# Fitting a nanobody to a bacterial HNH endonuclease

A loop tryptophan, with its broad indole ring, was the most distinctive residue of this site on a bacterial HNH endonuclease. The binder was a nanobody. None of its variants was made or tested, so all structures and binding effects here were computed.

Target sequence: MARPYIPVEVERRVRSTAKNRCGYCLSPQHLVMARLEIDHIKPVSKGGSSEEINLWLACPLCNGYKSDKTTATDPDTGETVELFNPRTQVWSEHFYWTQDGLRIVGKTPTGRATVIALHLSNDPDALEVRSYWVLAGWHPPED

Starting nanobody: QVQLQESGGGLVQAGGSLRLSCAASGNIFDFYIMGWYRQAPGKEREFVAAIVYDGLTGYADSVKGRFTISRDNAKNTVYLQMNSLKPEDTAVYYCASLQGKYWGQGTQVTVSS

This is the structural model for those sequences.
Amino acid sequence: MARPYIPVEVERRVRSTAKNRCGYCLSPQHLVMARLEIDHIKPVSKGGSSEEINLWLACPLCNGYKSDKTTATDPDTGETVELFNPRTQVWSEHFYWTQDGLRIVGKTPTGRATVIALHLSNDPDALEVRSYWVLAGWHPPED
Amino acid sequence: QVQLQESGGGLVQAGGSLRLSCAASGNIFDFYIMGWYRQAPGKEREFVAAIVYDGLTGYADSVKGRFTISRDNAKNTVYLQMNSLKPEDTAVYYCASLQGKYWGQGTQVTVSS
Repeated sequence: MARPYIPVEVERRVRSTAKNRCGYCLSPQHLVMARLEIDHIKPVSKGGSSEEINLWLACPLCNGYKSDKTTATDPDTGETVELFNPRTQVWSEHFYWTQDGLRIVGKTPTGRATVIALHLSNDPDALEVRSYWVLAGWHPPED
Repeated sequence: QVQLQESGGGLVQAGGSLRLSCAASGNIFDFYIMGWYRQAPGKEREFVAAIVYDGLTGYADSVKGRFTISRDNAKNTVYLQMNSLKPEDTAVYYCASLQGKYWGQGTQVTVSS
């Protein structure tokens, strides 16, 4: 399978537009050793294009959990909904951080479904890392 | 094998200065974020300072303005410059890898009044 070509200029623009943060958990590139990945919002396996409009930035953990999903079940309503789209939706309209900075809480059907599907608040490694960032005064983000 | 070795502790008069060093050996992946913690007798271990490989620093409120963390990535060494020391800074100071699970054995800092 040939890997889709993404021009360096497009990749740089996507990273800049995303402010070098994961679109889902907001982890900043400068605090993580692993390079944040260019994520196809609609996966290539489901016919997603490699055009810039279908690209965003995700950390390896979130990208791995997302896999080829485009939808998930909202645990509150039982309905299947689209996952949060970080290119077109506003993060703070769908999520917030708990006061201790460790957990992401969904406040819409899409937000709640995305939290569960991507393990945004129950991955032990993510919780531990966020706790160190909070202690250092680097987390949570102000918005 | 990952090892962290602290040095530079000792006895100092209040108002004085000390510089701690932490030499790290092993996988650089484990040393992306390094930090210092301290533990006084009968107290919980508390955070002091942290530094990212790219130089971003963070400090506990109790030491801001008095302590400076730095690193020399070529030597894989982290430093803690401690100025204006107070008796309440007396503790065992530990170097730690915040990305990993590795801790040094500690170095005693005693600040006399």

Numbering ran sequentially along each chain, without an antibody scheme. At the start, binder Ile33, Ala50, Val52 and Leu56 gathered around that tryptophan, target Trp138. In the binder's first recognition loop, CDR1, Phe29 and Tyr32 met the target stretch from His30 to Met33. Binder framework residue Phe47 lay against target Leu135 and Ala136, and Leu98 in CDR3 against target Tyr132. Each round mutated the baseline, meaning the best nanobody so far.

## Round 1

The mutations were Thr57 to Asp in CDR2 and Gln99 to Val in CDR3. Thr57 had hydrogen-bonded through its backbone to target Trp138, while Gln99 had grazed target Leu31. Carrying both, the binder was predicted to attach more firmly, and it became the baseline.

Asp57 kept the backbone bond, and Val99 found no lasting partner. These contacts did not explain the gain.

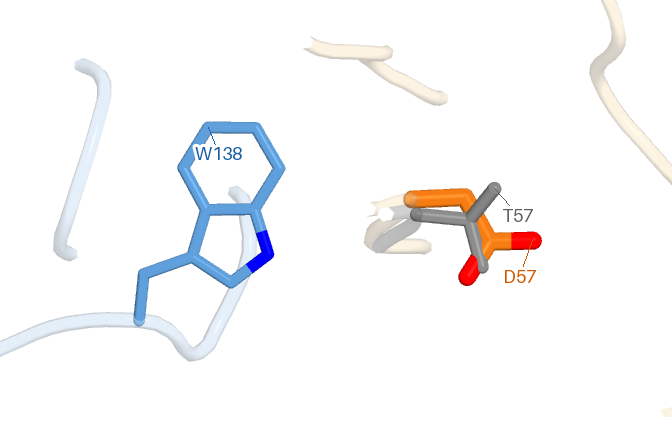
Thr57 to Asp beside target Trp138, with the old side chain gray, the new one orange and the target blue. Here and below, any dashes link polar atoms that lie close in one sampled model; a bond that most other predictions lack is treated as absent in the text.

## Round 2

In CDR2, Ala50 to His came with Tyr59 to Arg. Ala50 had rested on target Trp138, and Tyr59 had brushed target Leu135 and Ala136. The pair was predicted to impair binding greatly.

His50 hydrogen-bonded to the backbone of target Tyr132 and pressed against target Tyr132, Leu135, Ala136 and Trp138, while Arg59 only skimmed Ala136. Binder Tyr32, however, lost target Val32. The larger side chain at 50 may have shifted the fit, offsetting its new contacts.

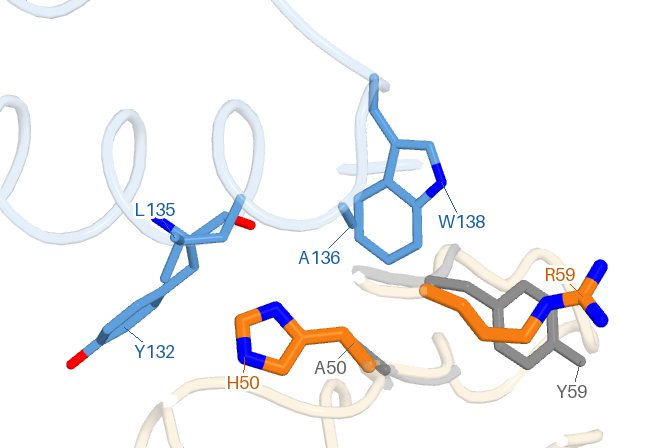
Ala50 to His and Tyr59 to Arg, with target Tyr132, Leu135, Ala136 and Trp138.

## Round 3

Ile33 to Glu in CDR1 and Leu56 to Ile in CDR2 both replaced residues lying against target Trp138. The predicted effect was a far looser hold.

No reliable bound arrangement emerged. Burying a carboxylate beside the indole could have been costly, although the branching of Ile56 might also have mattered.

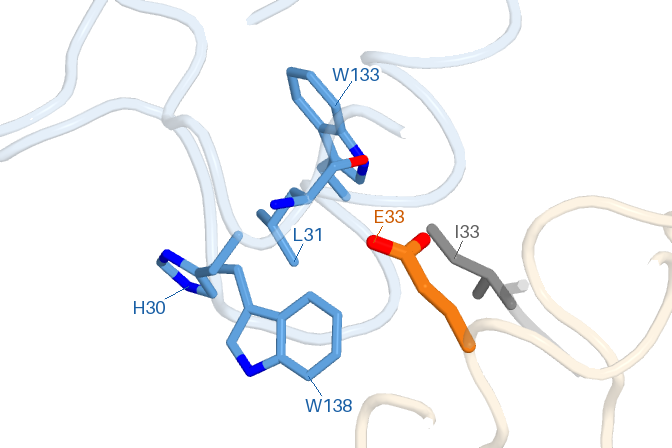
Ile33 to Glu, with target His30, Leu31, Trp133 and Trp138.

## Round 4

Tyr32 to Phe accompanied Tyr53 to Gly. Tyr32 had hydrogen-bonded to the backbone of target His30 and covered target Leu31, Val32 and Met33; Tyr53, in CDR2, had no consistent target contact. With these mutations, the binder was expected to attach less firmly.

Phe32 touched the same residues but, lacking the hydroxyl, made no hydrogen bond. Either that loss or extra loop flexibility from glycine could have been responsible.

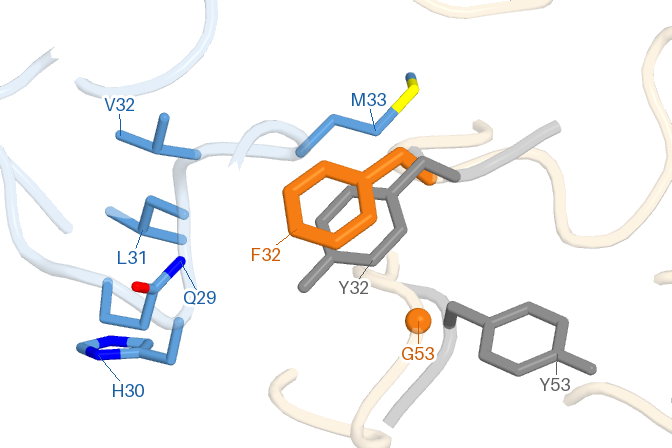
Tyr32 to Phe and Tyr53 to Gly, with target Gln29 through Met33.

## Round 5

Asp57 to Gln was paired with Leu98 to Lys. Asp57 had made the backbone bond to target Trp138, and Leu98 had leaned on target Tyr132. Together they impaired predicted binding.

Gln57 preserved the bond, but Lys98 had no stable contact. Binder Ala50 gained target Tyr132 and binder Val99 gained target Glu128 and Val129, while binder Lys101 stopped packing against Glu128. These shifts perhaps failed to replace leucine's hydrophobic contact with the ring.

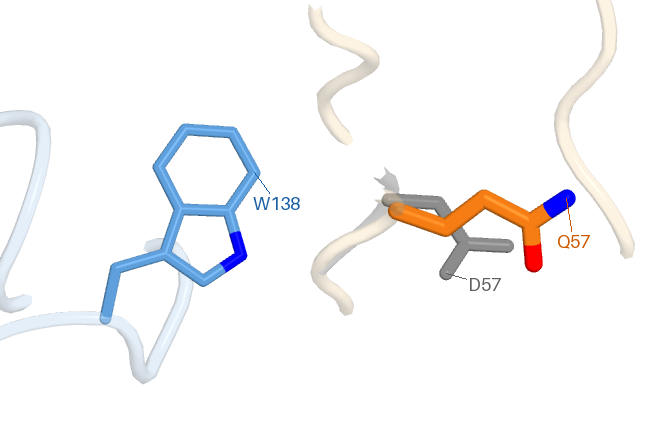
Asp57 to Gln, with target Trp138.

## Round 6

Tyr32 to Phe and Ile33 to Ala altered CDR1 neighbours, the first touching target His30 through Met33 and the second target Trp138. The computed hold was much looser.

The variant could not be placed with confidence. Shortening isoleucine to alanine plausibly left a gap beside the indole, though that mutation was not tried alone.

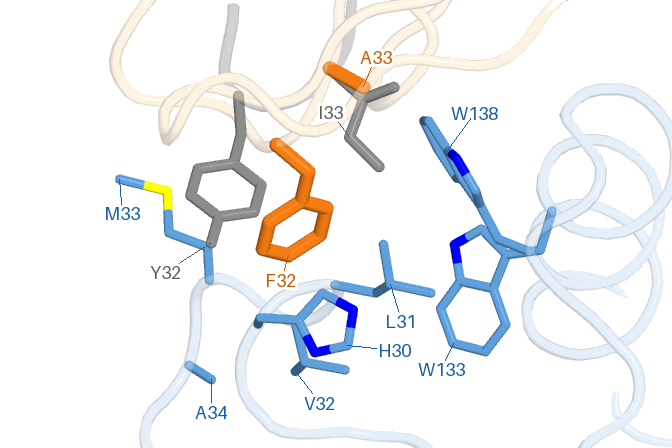
Tyr32 to Phe and Ile33 to Ala overlaid on the baseline pose, with target His30 through Ala34, Trp133 and Trp138.

## Round 7

Tyr32 to Phe was combined with Tyr59 to Arg. Tyr32 had engaged target His30 through Met33, while Tyr59 had just reached target Leu135 and Ala136. Carrying this pair, the binder was predicted to attach about as firmly, and the baseline stayed.

Phe32 still covered target Leu31, Val32 and Met33 without the hydrogen bond, and Arg59 remained peripheral. Both seemed tolerable, which directed suspicion toward their earlier companions, binder His50, Gly53 and Ala33.

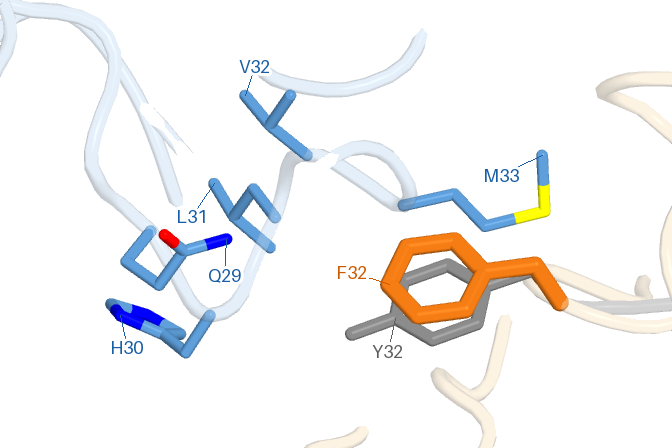
Tyr32 to Phe, with target Gln29 through Met33.

## Round 8

The CDR2 mutations were Val52 to Pro and Asp57 to Thr. Val52 had packed against target Trp138, to which Asp57 made its backbone bond. The combination was expected to impair binding severely.

The modelled complex was too uncertain to show contacts. Since the starting design had accommodated Thr57, the likelier cause was proline, which restricts the backbone and lacks an amide hydrogen.

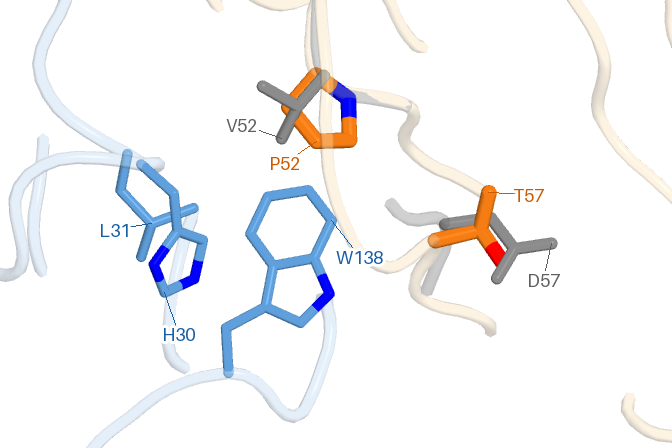
Val52 to Pro and Asp57 to Thr overlaid on the baseline pose, with target His30, Leu31 and Trp138.

## Round 9

Phe29 to Asn joined Tyr32 to Phe in CDR1. Phe29 had rested on target Met33, and Tyr32 had spanned target His30 through Met33. The predicted hold was tighter, and both mutations entered the baseline alongside Asp57 and Val99.

Asn29 still met target Met33, and Phe32 covered target Leu31, Val32 and Met33. A smaller, polar residue may have suited position 29, as Phe32 had brought no evident gain in round 7, but the two could have acted together.

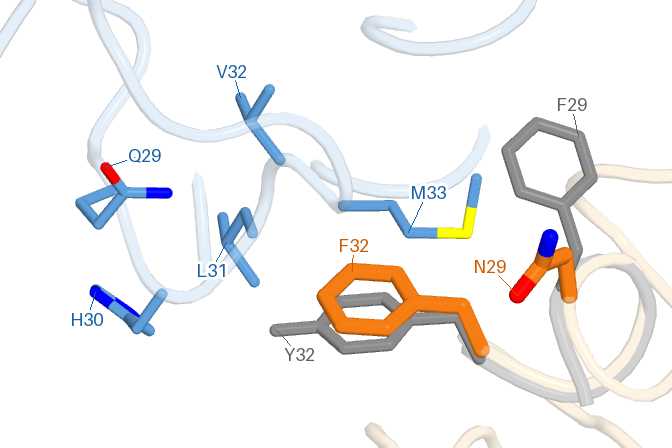
Phe29 to Asn and Tyr32 to Phe, with target Gln29 through Met33.

## Round 10

Phe32 to Gln came with Asp57 to Glu. Phe32 had covered target Leu31, Val32 and Met33, and Asp57 had bonded to target Trp138. So mutated, the binder was predicted to attach far less firmly.

Glu57 retained the backbone bond. Gln32 hydrogen-bonded to the backbone of target His30 and kept Met33, but lost Leu31 and Val32. Binder Lys101 also lost its salt bridge and packing with target Glu128. The regained hydrogen bond apparently could not repay those losses.

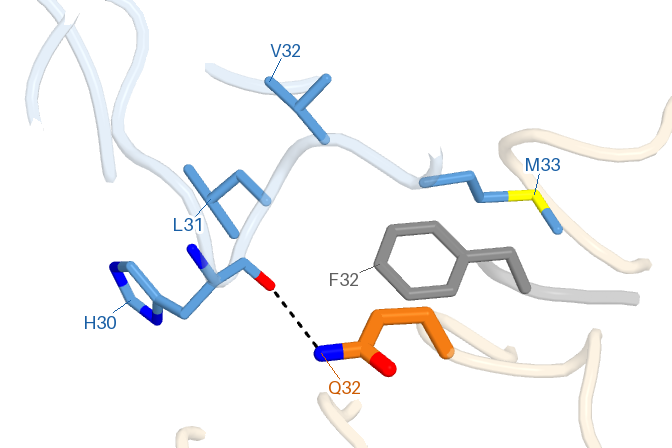
Phe32 to Gln, with target His30 through Met33.

## Round 11

Asn29 to His and Ala50 to Asp replaced residues touching target Met33 and Trp138, respectively. They sharply impaired computed binding.

No dependable pose was found. Aspartate at 50 would have put a charge against the indole, a plausible penalty, but His29 could not be cleared.

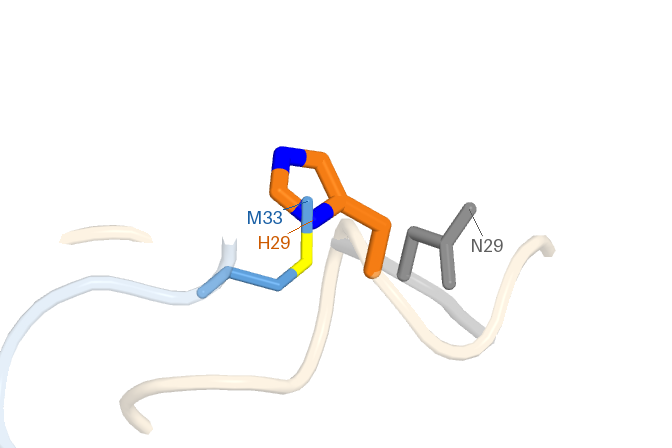
Asn29 to His overlaid on the baseline pose, with target Met33.

## Round 12

The mutations were Phe32 to His and Tyr59 to Phe. Phe32 had lain across target Leu31, Val32 and Met33, and Tyr59 had grazed target Leu135 and Ala136. The modelled hold was looser.

Phe59 kept those light contacts. Like glutamine, His32 bonded to the backbone of target His30 and packed only against Met33, again suggesting that nonpolar coverage mattered more than the bond.

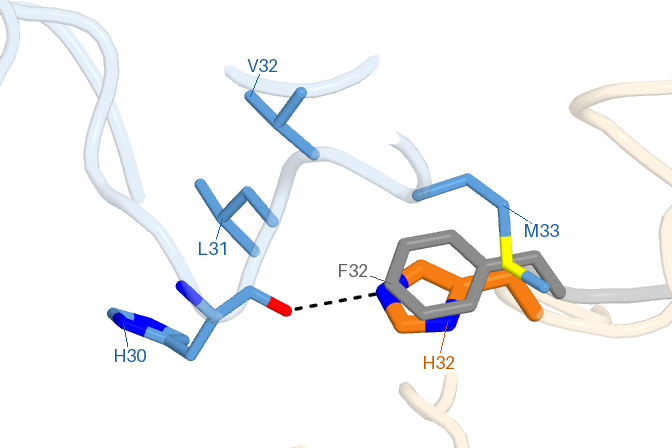
Phe32 to His, with target His30 through Met33.

## Round 13

Gly58 to Leu in CDR2 accompanied Leu98 to Ile. Gly58 had lightly touched target Ala136 and Trp138, and Leu98 had rested on target Tyr132. Carrying both, the binder was expected to attach much less firmly.

Its placement became uncertain. Leucine may have lacked room where glycine sat, or isoleucine may have fitted the tyrosine poorly.

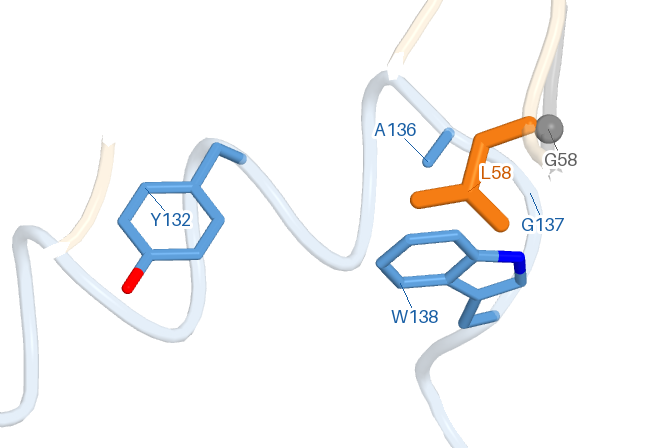
Gly58 to Leu overlaid on the baseline pose, with target Tyr132 and Ala136 through Trp138.

## Round 14

Phe32 to Ile was paired with Tyr59 to Pro. The old rings had, respectively, covered target Leu31 through Met33 and brushed target Leu135 and Ala136. The pair was predicted to weaken binding greatly.

No trustworthy complex resulted. Isoleucine might have lacked the ring's reach, and proline might have distorted the backbone at 59.

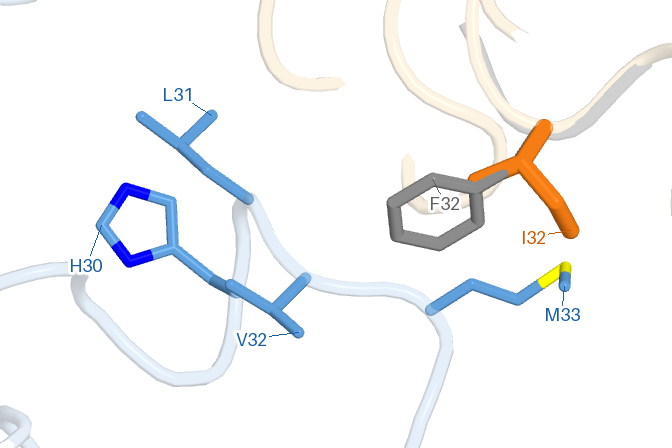
Phe32 to Ile overlaid on the baseline pose, with target His30 through Met33.

## Round 15

Leu56 to Ile and Leu98 to Lys changed the leucines against target Trp138 and Tyr132, respectively. The expected hold was far looser.

Contacts could not be assigned reliably. Each mutation had appeared in an earlier unfavorable pair, and disturbing the packing at both aromatic residues may have compounded the cost.

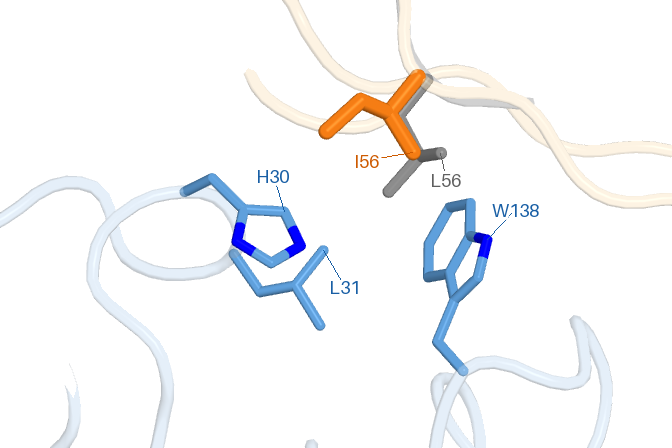
Leu56 to Ile, with target His30, Leu31 and Trp138.

## Round 16

Phe32 to Ile came with Ala50 to Tyr. Phe32 had covered target Leu31 through Met33, and Ala50 had sat against target Trp138. With this pair, the binder was predicted to attach far less firmly.

It found no convincing position. Crowding at 50 would fit the result with histidine, although Ile32 also remained suspect.

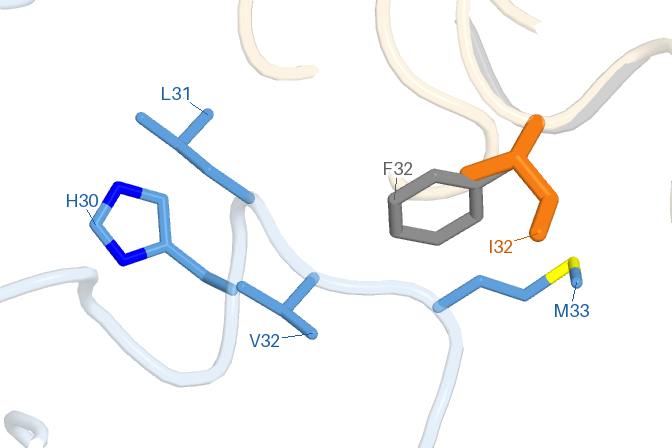
Phe32 to Ile overlaid on the baseline pose, with target His30 through Met33.

## Round 17

Val52 to Tyr and Asp54 to Gln both fell in CDR2. Val52 had pressed against target Trp138, and Asp54 had skimmed target His30. The mutations were expected to impair binding severely.

The bound geometry was unresolved. Tyrosine, like proline, may have spoiled valine's compact fit against the indole, but the effect of Gln54 was not separated.

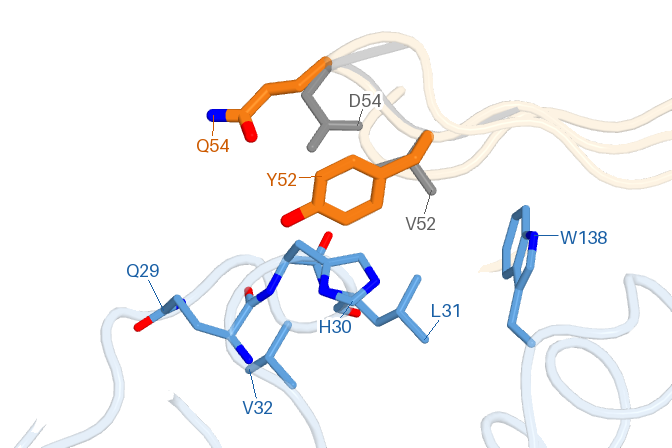
Val52 to Tyr and Asp54 to Gln overlaid on the baseline pose, with target Gln29 through Val32 and Trp138.

## What the target wanted

The best design came from round 9 and carried Phe29 to Asn, Tyr32 to Phe, Thr57 to Asp and Gln99 to Val. Its interface was modelled confidently, and its predicted binding was far better than the starting nanobody's.

Final nanobody: QVQLQESGGGLVQAGGSLRLSCAASGNINDFFIMGWYRQAPGKEREFVAAIVYDGLDGYADSVKGRFTISRDNAKNTVYLQMNSLKPEDTAVYYCASLVGKYWGQGTQVTVSS

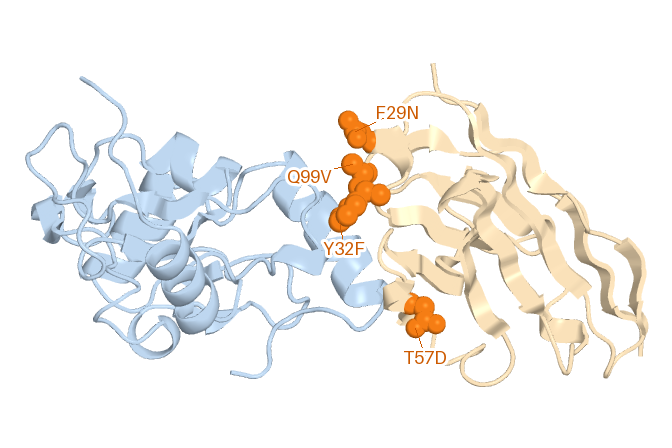
The whole final complex, with the target pale blue, the binder pale orange and side chains differing from the start as orange spheres.

Because mutations came in pairs, preferences at single positions remained inferences. Around target Trp138, the predictions favored aliphatic binder side chains: Ile33, Val52, Leu56 and a small Ala50. Binder position 57 contributed a backbone hydrogen bond that survived several side chains, with Asp in the best design.

Across target Leu31, Val32 and Met33, they favored Phe or Tyr at binder position 32, with the hydroxyl dispensable, and accepted polar Asn at 29. Binder Phe47 and Leu98 supplied hydrophobic cover for the target's helical Leu135, Ala136 and Tyr132, the last also reached by binder Ile33. Binder Lys101 added salt bridges to target Asp125 and Glu128.

The predictions disfavored binders with charge at 33, 50 or 98, extra bulk at 50, 52 or 58, alanine at 33, glycine at 53, or proline at 52 or 59. They also disfavored trading the broad nonpolar contact at 32 for a hydrogen bond.